# Designing a minibinder against an AP2/ERF domain-containing protein

The target is an AP2/ERF domain-containing protein from Erwiniaceae, and the sequence shown may be one domain of it.

Target sequence: MPPLNLIRDLLFYNEKTGVFFWRVTRGVRKKGAVAGTIDPKGYVSITISKKRYRAHRLAWYYFYGSEPDLDIDHINRKPSDNRISNLRLATKFQNHHNQGVSKNNKTGFKGVHFSQREGKYLSQITINHKRISLGYHNTAEEANQAYLKAAELYQGKFSLK

Starting binder, 64 residues: MKRYTAEELVAIALEAYEELKREGFSEEDFADGLGAILRTAYENYEPDISLEEIERLFRERVRR

Co-folded model of the target and the binder:
């Protein structure tokens, strides 16, 4: 990532629309013009000093003042919607499961499911394409704590807060 | 998911317009950026009315 001061000198980020604007004219890019191009998969990229950067990562860095140490998800699954309210930290294995989780997950906690057979909450995490059981817990909150601890341990500095 | 009203979307666009003015963008600078704000808001908030209607309402409210 370029230094934050450079990013803020070159670009203005509007958090409500998710749009970046150029603050300065450089070549064919005029002050006030929208920064970025959309690729075929719908992601927006912005070129700074001949390097391409994902706009959602730039938006996070710009807004929070710190570089994201995790992947950034689009909550509504629209990769061009870079409103700060639509961005969250994620894991690589979460991106595989984003499509089917929210509607049927009555616990509200990632990796946590109620087991009718055990009468308890099962905690599971996928690491290196292997599903690992983190055991059965009496409450959804306890199961979620086991998940978060495992995610931190197995993913290094990875943290889902 | 709920759909935003024309009034809500125009308010979002007006807020963005005023913020650009505070950041030192002139009205000439806005010409291309303003269209992008309206189009992006239309796409991201999915309002019940057309983009053309939103543009017309927004320009009426910005008129000096």
């Amino acid at each position: 990532m370029p230094p934050l001061n450079l990013i803020r000198d070159l670009l203005f980020y509007n958090e409500k629309t998710g749009v970046f604007f150029w603050r300065v004219t450089r070549g064919v890019r005029k002050k006030g013009a929208v920064a970025g191009t959309i690729d075929p998969k719908g992601y927006v990229s912005i070129t700074i000093s001949k390097k391409r950067y994902r706009a959602h990562r730039l938006a996070w860095y710009y807004f929070y003042g710190s570089e994201p140490d995790l992947d950034i998800d689009h909550i509504n699954r629209k990769p061009s919607d870079n409103r700060i309210s639509n961005l969250r930290l994620a894991t690589k294995f979460q991106n595989h499961h984003n499509q089917g989780v929210s509607k049927n997950n009555k616990t509200g906690f990632k990796g946590v499911h109620f087991s009718q057979r055990e009468g308890k909450y099962l905690s599971q995490i996928t690491i290196n394409h292997k599903r690992i059981s983190l055991g059965y817990h009496n409450t959804a909150e306890e199961a979620n704590q086991a998940y978060l601890k495992a995610a931190e341990l197995y993913q290094g500095k990875f943290s889902l807060k | 998911m709920k759909r935003y009203t024309a009034e809500e979307l125009v308010a979002i666009a007006l807020e963005a317009y005023e913020e650009l003015k505070r950041e030192g963008f002139s009205e000439e600078d806005f010409a291309d950026g303003l269209g992008a704000i309206l189009r992006t808001a239309y796409e991201n908030y999915e309002p019940d009315i057309s983009l053309e209607e939103i543009e017309r309402l927004f320009r009426e409210r910005v008129r000096r």

The structures and the binding effects here are all computed estimates, and only experiments could confirm them.

## L20I + D29N + E46Y

Our first incumbent, the best design so far, is the starting binder. Round one brings three mutations. L20, in helix 1, rests against the target's F12 and F21. D29, in helix 2, pairs its negative charge with the target's K31, and E46, in the loop after that helix, does the same with the target's K78.

Together, L20I + D29N + E46Y is predicted to diminish binding sharply, so the incumbent stays. The model can't place the variant reliably, so there are no new contacts to read. A likely reason is charge: asparagine and tyrosine both give up a negative charge that faced a lysine. The round can't say which mutation matters most.

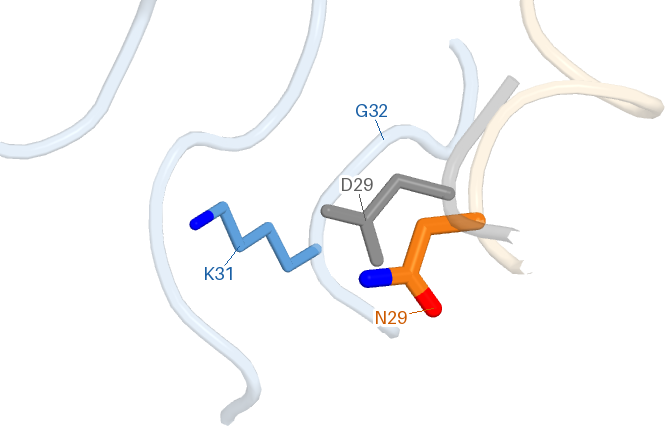
Close-up of D29N laid onto the earlier design's pose, with the old side chain in gray, the new one in orange and the target's K31 and G32 in blue. The close-ups each come from a single predicted structure, whose polar contacts are dashed; a bond that most other predictions lack is treated as absent in the text.

## D29E + I54L

Back to position 29, this time with glutamate. D29 contacts the target's K31 and forms a salt bridge with it. The second mutation, I54L, sits in helix 3, where the old isoleucine has no steady contact with the target.

This pair is predicted to boost binding, and it becomes the new incumbent. E29 keeps both the contact and the salt bridge with K31, while L54 still touches nothing on the target. Elsewhere, the binder's E15 gains a salt bridge with the target's K16, and N44 loses a hydrogen bond to the backbone of T17. The extra negative-to-positive pairing at K16 may help, but we can't divide the credit between the two mutations.

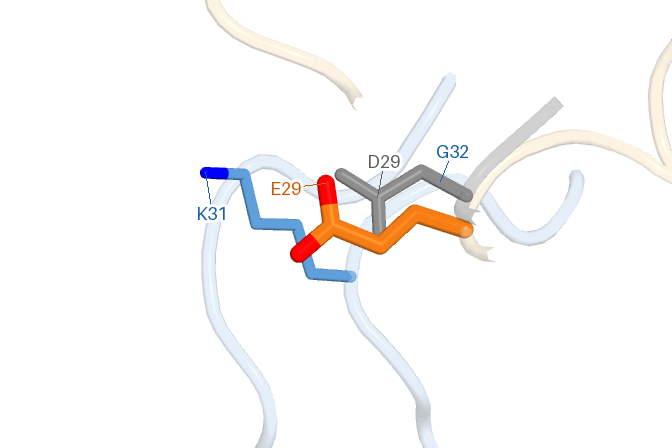
Close-up of D29E with the target's K31 and G32.

## E23D + T40V

E23 lies near the end of helix 1, where it touches the target's F12 and forms a salt bridge with the target's R23. T40, in helix 2, sits against the target's T17 and V19. Aspartate keeps the charge on a shorter side chain, and valine trades a hydroxyl for a methyl.

The combination is predicted to diminish binding by a wide margin, and the incumbent holds. No dependable pose comes out of the model, so the contacts can't tell us why, or which of the two mutations is responsible.

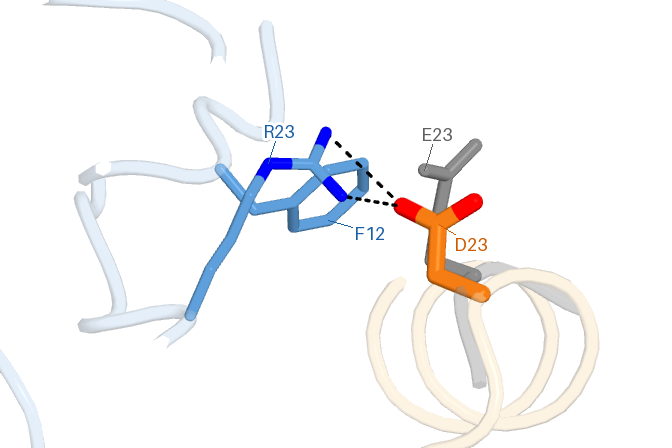
Close-up of E23D with the target's F12 and R23.

## I12S + L20P

Both mutations fall in helix 1. I12 makes only marginal contact with the target's K16 and T17, whereas L20 is packed against F12 and F21.

I12S + L20P is predicted to diminish binding severely, so nothing is carried forward. Again the variant has no reliable placement. Proline is a poor fit inside a helix, and here it also replaces a larger greasy side chain facing two phenylalanines, so L20P is a reasonable suspect. With I12S alongside, that remains an inference.

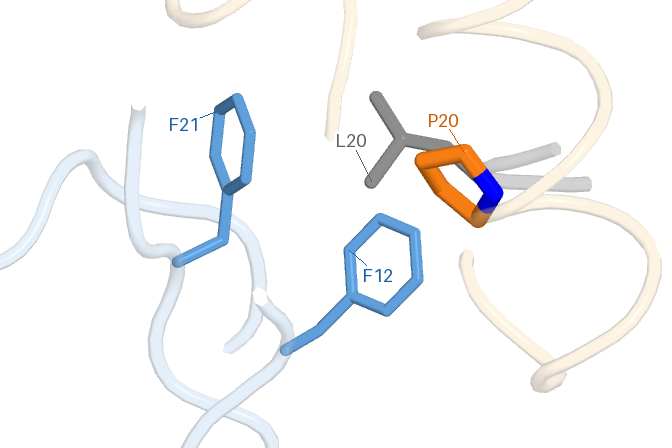
Close-up of L20P with the target's F12 and F21.

## E29W + N44R + Y45W

Now three positions in helix 2. E29 has its salt bridge with the target's K31. N44 hydrogen-bonds to D81, touches D81 and R83, and uses its own backbone for another hydrogen bond to R83. Y45 hydrogen-bonds to the backbone of K16 and lies against R83.

For this trio the prediction is a large drop: it is predicted to diminish binding, and the incumbent stays. The new side chains can't be placed with confidence. Charge offers one likely reason, since tryptophan drops the negative partner of K31 and arginine adds a positive charge near R83. The three effects can't be separated.

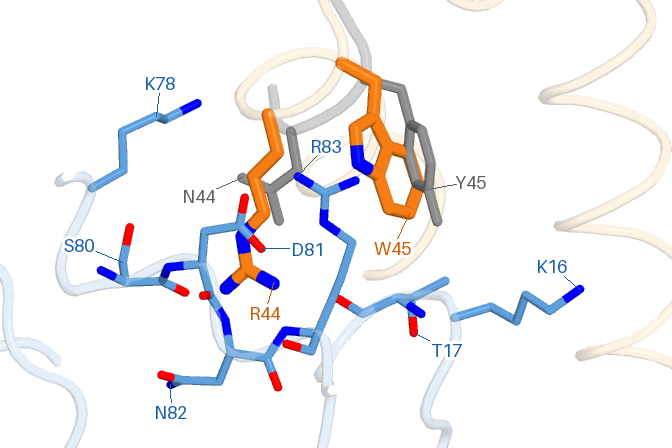
Close-up of N44R and Y45W laid onto the earlier design's pose, with the target's K16, T17, K78, S80, D81, N82 and R83.

## E23D

Here E23D comes alone. In the incumbent, E23 touches the target's F12 and forms a salt bridge with R23.

On its own, the mutation is predicted to diminish binding, a plain loss rather than a collapse. The incumbent keeps its glutamate. What's interesting is that D23 is modelled with the same contacts: F12 and the salt bridge to R23 are both still there. So the contact list doesn't explain the result. Perhaps the shorter side chain serves this spot less well, even with its charge intact.

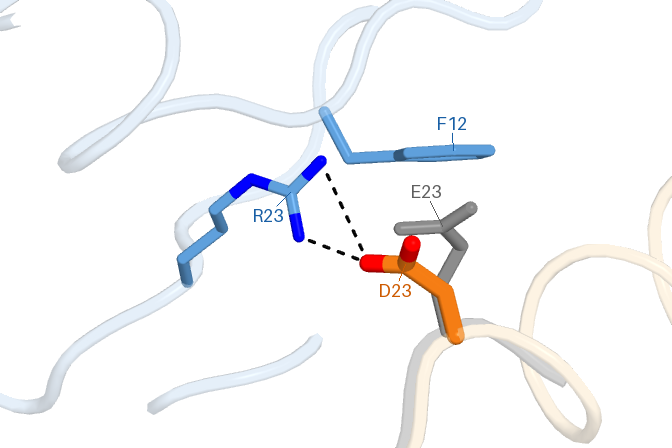
Close-up of E23D with the target's F12 and R23.

## G24R

One residue along, in the loop between helices 1 and 2, sits G24. It has no side chain to offer, but its backbone hydrogen-bonds to the target's K31.

G24R is predicted to diminish binding, and the incumbent is unchanged. The variant can't be positioned reliably, so we don't know whether that backbone bond survives. A likely reason is that arginine puts bulk and positive charge where the binder had neither, close to a lysine.

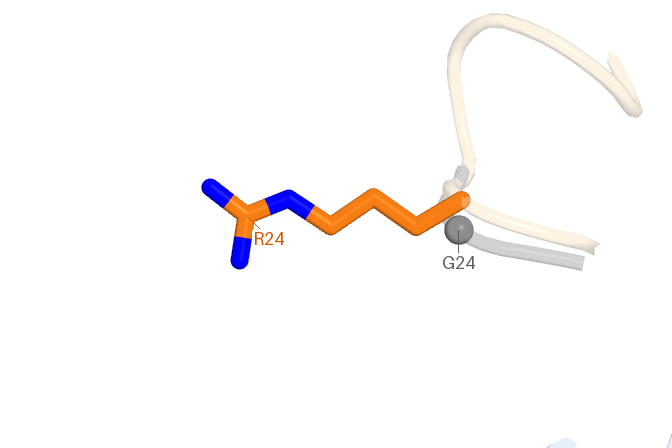
Close-up of G24R, with no target residue close enough to be drawn.

## I37A + E55M

I37, in helix 2, rests on the target's F21. E55, in helix 3, has no steady contact with the target. The round shrinks the first and swaps the charge of the second for a greasy side chain.

I37A + E55M is predicted to boost binding strongly, and it takes over as the incumbent. A37 still reaches F21 and now touches V19 too, while M55 stays clear of the target. Elsewhere, I12 packs more firmly on K16 and E46 regains its salt bridge with K78, though N44 loses its contact with R83. Perhaps the smaller alanine lets the surfaces settle together better, but E55M came along, so neither mutation earns the credit alone.

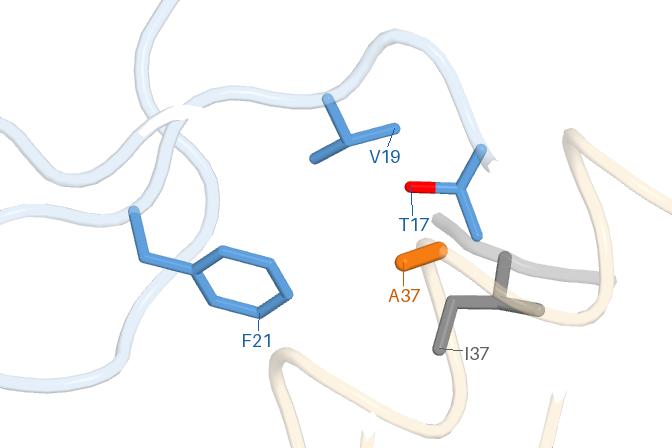
Close-up of I37A with the target's T17, V19 and F21.

## I12M + E15H + E23D

All three mutations are in helix 1. I12 packs on the target's K16, E15 forms a salt bridge with that same lysine, and E23 pairs with R23 while touching F12.

The set is predicted to diminish binding heavily, leaving the incumbent in place. No trustworthy pose emerges. We have already seen E23D cost something alone, and the loss here is larger. Histidine can't supply the negative charge that E15 offers K16, which may add to the damage, though I12M can't be ruled out.

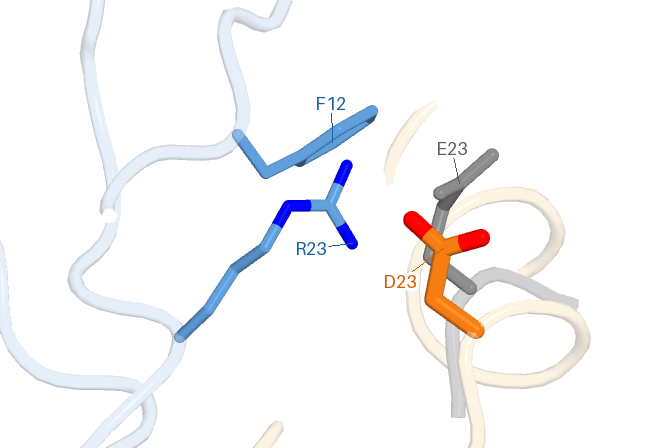
Close-up of E23D laid onto the earlier design's pose, with the target's F12 and R23.

## E19Q + A41I

E19, in helix 1, touches the target's F12 and hydrogen-bonds to N14, but it also sits close to the target's E15, another negative charge. A41, in helix 2, packs on T17. Glutamine removes the charge, and isoleucine adds greasy bulk.

E19Q + A41I is predicted to diminish binding by a large amount, so the incumbent stays. Yet Q19 keeps both F12 and N14, I41 keeps T17, and the binder's own E15 even gains packing on K16. Nothing in these contacts accounts for the loss, and we can't assign it to either mutation.

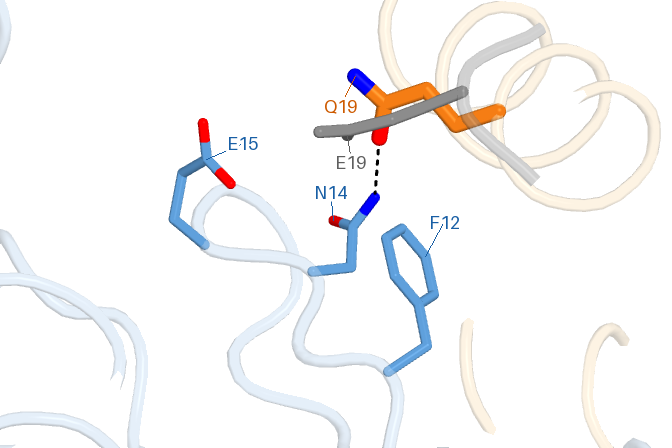
Close-up of E19Q with the target's F12, N14 and E15.

## A16L

A single mutation in helix 1. A16 is small and only grazes the target's N14.

A16L is predicted to boost binding, and it becomes the incumbent. L16 now packs properly on N14 and reaches F21 as well. The likely reason is size and greasiness: leucine can cover part of a phenylalanine that alanine leaves alone. Because nothing else changed, this gain belongs to the one mutation.

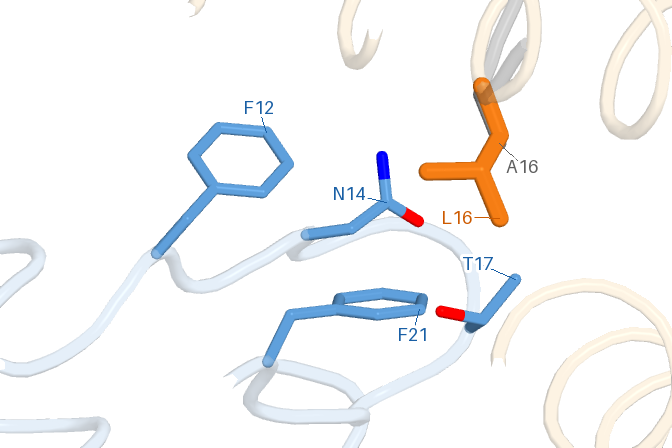
Close-up of A16L with the target's F12, N14, T17 and F21.

## K2R + A36Y + A41I

K2, near the start of the chain, has no steady target contact. A36, in helix 2, just brushes V34 on the target, and A41, further along that helix, packs on T17.

The trio is predicted to boost binding, and we have a new incumbent. Y36 now packs on V19 and V34, I41 stays on T17, and R2 still touches nothing. There are changes nearby: E43's backbone gains a hydrogen bond to K78 and N44 regains one to D81, while A37 loses V19 and Y45 loses K16 packing. A tyrosine ring covering two valines is a plausible source of the gain, but the three mutations arrive together.

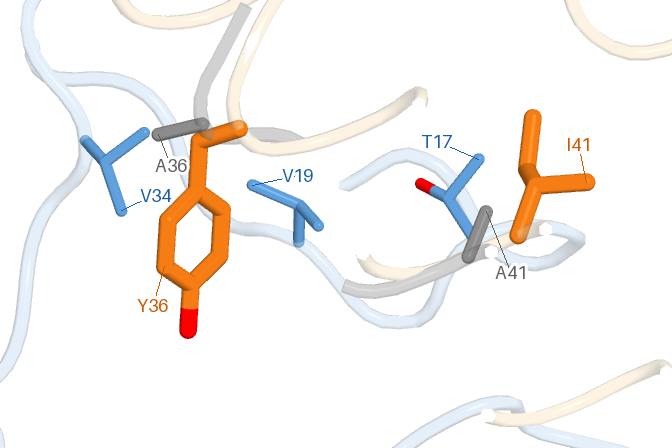
Close-up of A36Y and A41I with the target's T17, V19 and V34.

## M1D + N44K

M1 packs on the target's R83, S85 and N86. N44 hydrogen-bonds to D81, packs on it, and offers a backbone hydrogen bond to R83.

This pair is predicted to diminish binding sharply, and the incumbent survives. D1 gains a salt bridge with R83 but sits near the negative D81. K44 packs on D81 and R83, yet loses the hydrogen bonds and brings its positive charge close to R83. K78 loses both its hydrogen bond with E43's backbone and its salt bridge with E46. Like charges crowding at both mutated positions are a likely cause, with the shares unknown.

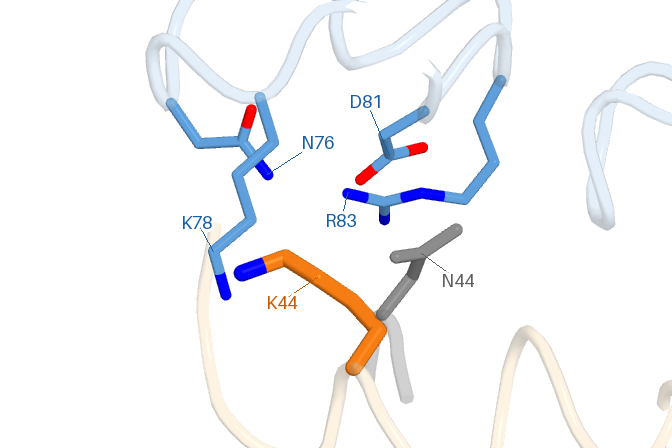
Close-up of N44K with the target's N76, K78, D81 and R83.

## E23R + G33N

E23 comes up again, still touching F12 and paired with the target's R23. G33, in helix 2, lightly meets F21, G32 and V34.

E23R + G33N is predicted to diminish binding drastically. The incumbent remains, and the variant has no dependable pose. Turning E23 into arginine sets positive against positive where a salt bridge used to be, which probably hurts. G33N may contribute too.

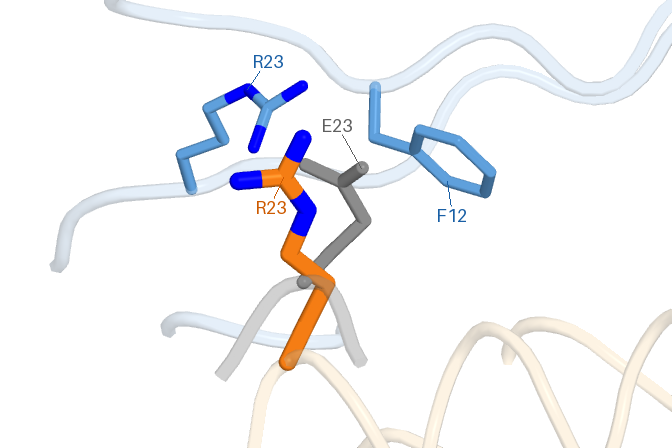
Close-up of E23R laid onto the earlier design's pose, with the target's F12 and R23.

## R2K + L16M + N44Q

R2 is away from the target. L16 packs on N14 and F21, and N44 has its hydrogen bond to D81 and its backbone bond to R83. All three mutations are mild on paper.

Even so, the set is predicted to diminish binding by a wide margin, and the incumbent stands. M16 holds N14 and F21 and adds T17. Q44 keeps the D81 hydrogen bond and packs on R83, but the backbone bond to R83 disappears, as does E43's to K78. Those lost polar contacts may matter, though they look small beside the predicted drop.

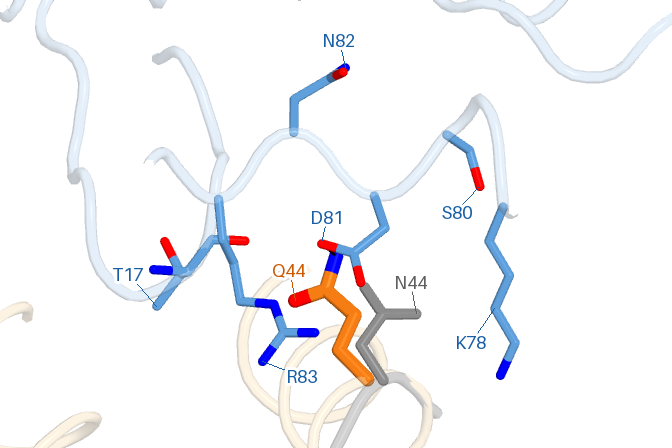
Close-up of N44Q with the target's T17, K78, S80, D81, N82 and R83.

## R2Y + E19V

R2 still has no steady contact. E19 packs on F12 and hydrogen-bonds to N14.

R2Y + E19V is predicted to diminish binding strongly, so the incumbent stays. V19 keeps F12 but can't hydrogen-bond to N14 through its side chain, and Y2 finds no steady partner. Away from the mutations, M1 loses N86, and K78 loses both E43's backbone bond and E46's salt bridge. The lost charge pairing at K78 may be part of the story, but the source is unclear.

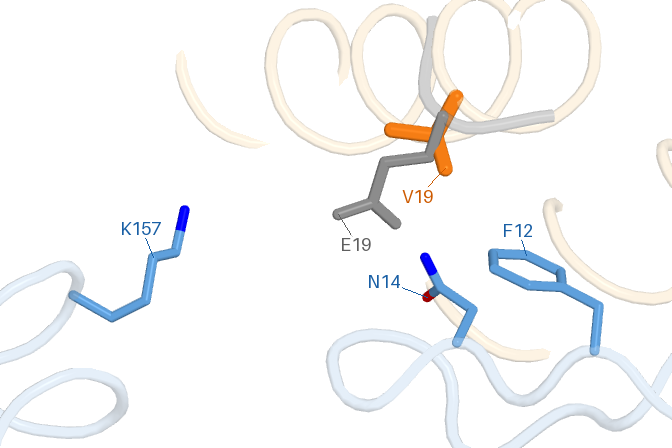
Close-up of E19V with the target's F12, N14 and K157.

## E19T

The same position, now alone. E19 touches F12 and hydrogen-bonds to N14.

E19T is predicted to leave binding about unchanged, so the incumbent keeps E19. T19 still packs on F12, while the hydrogen bond to N14 is gone. Perhaps that bond adds little overall, given that the negative E19 also sat near the target's negative E15 in an earlier model.

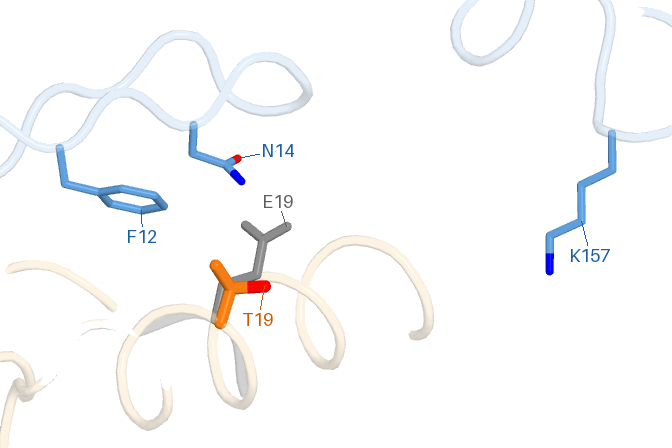
Close-up of E19T with the target's F12, N14 and K157.

## E29K + L34I

E29, early in helix 2, packs on the target's K31. L34, in the same helix, makes a faint contact with F21.

E29K + L34I is predicted to diminish binding, and the incumbent holds. K29 only skims K31, G32 and A33, and I34 has no steady contact. F30 gains G32, but G24's backbone bond to K31 and F25's packing on F12 are lost. Lysine facing lysine is a likely reason, though L34I shares the round.

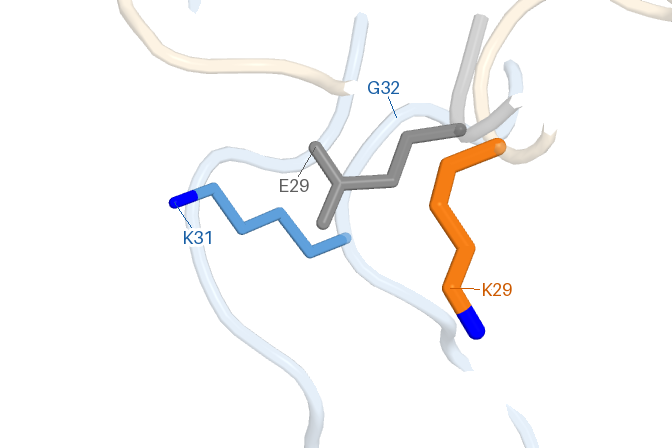
Close-up of E29K with the target's K31 and G32.

## The final design

The overall best is the incumbent set by K2R + A36Y + A41I, which also carries D29E, I54L, I37A, E55M and A16L. It is predicted to bind far better than the starting design, and its modelled interface is confident.

Final binder: MRRYTAEELVAIALELYEELKREGFSEEEFADGLGYALRTIYENYEPDISLEELMRLFRERVRR

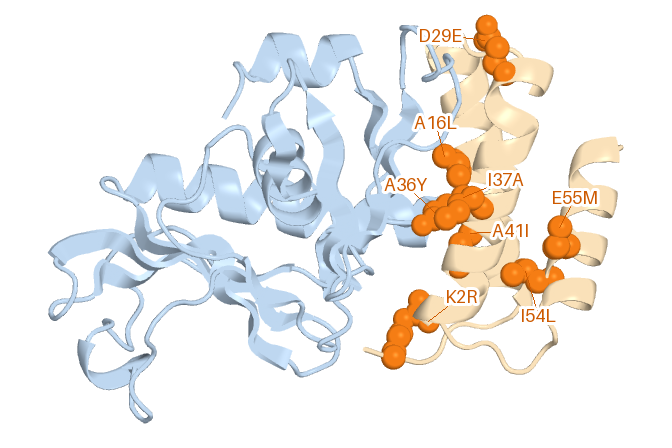
The whole final complex, with the target in pale blue, the binder in pale orange and the side chains that differ from the start as orange spheres.

## What this target wants from a binder

The predictions favor a greasy core ringed by negative charge. In helix 1, L16 and L20 cover the target's F21, with L20 also on F12. A16L is the clearest lesson, because it was tested alone. In helix 2, Y36 and I41 sit over V19, V34 and T17, and a small alanine at 37 appears to suit the space by V19 and F21. Those helix 2 choices came in with partners, so hold them more loosely. F25 touches F12, W22 and K31, among others, but was never varied.

Around that core, the target shows K16, R23, K31 and K78, and the binder meets them with E15, E23, E29 and E46. At 23, glutamate is favored over the shorter aspartate, even when the salt bridge remains. At 29, both acids are modelled pairing with K31, while the rounds that removed the negative charge all lost ground, always with other mutations present.

N44 deserves care: arginine, lysine and glutamine each appeared in a round with a large predicted loss, though never alone. G24 is best left as glycine, judging by the one replacement tried. Position 19 is more forgiving, since threonine does about as well as glutamate, but the rounds with glutamine and valine fell sharply for reasons we can't isolate.

What to avoid, then, is positive charge facing the target's lysines and arginines, and probably proline within helix 1. Be wary, too, of judging a mutation by its contacts alone: several variants kept most of theirs and were still predicted to bind less well.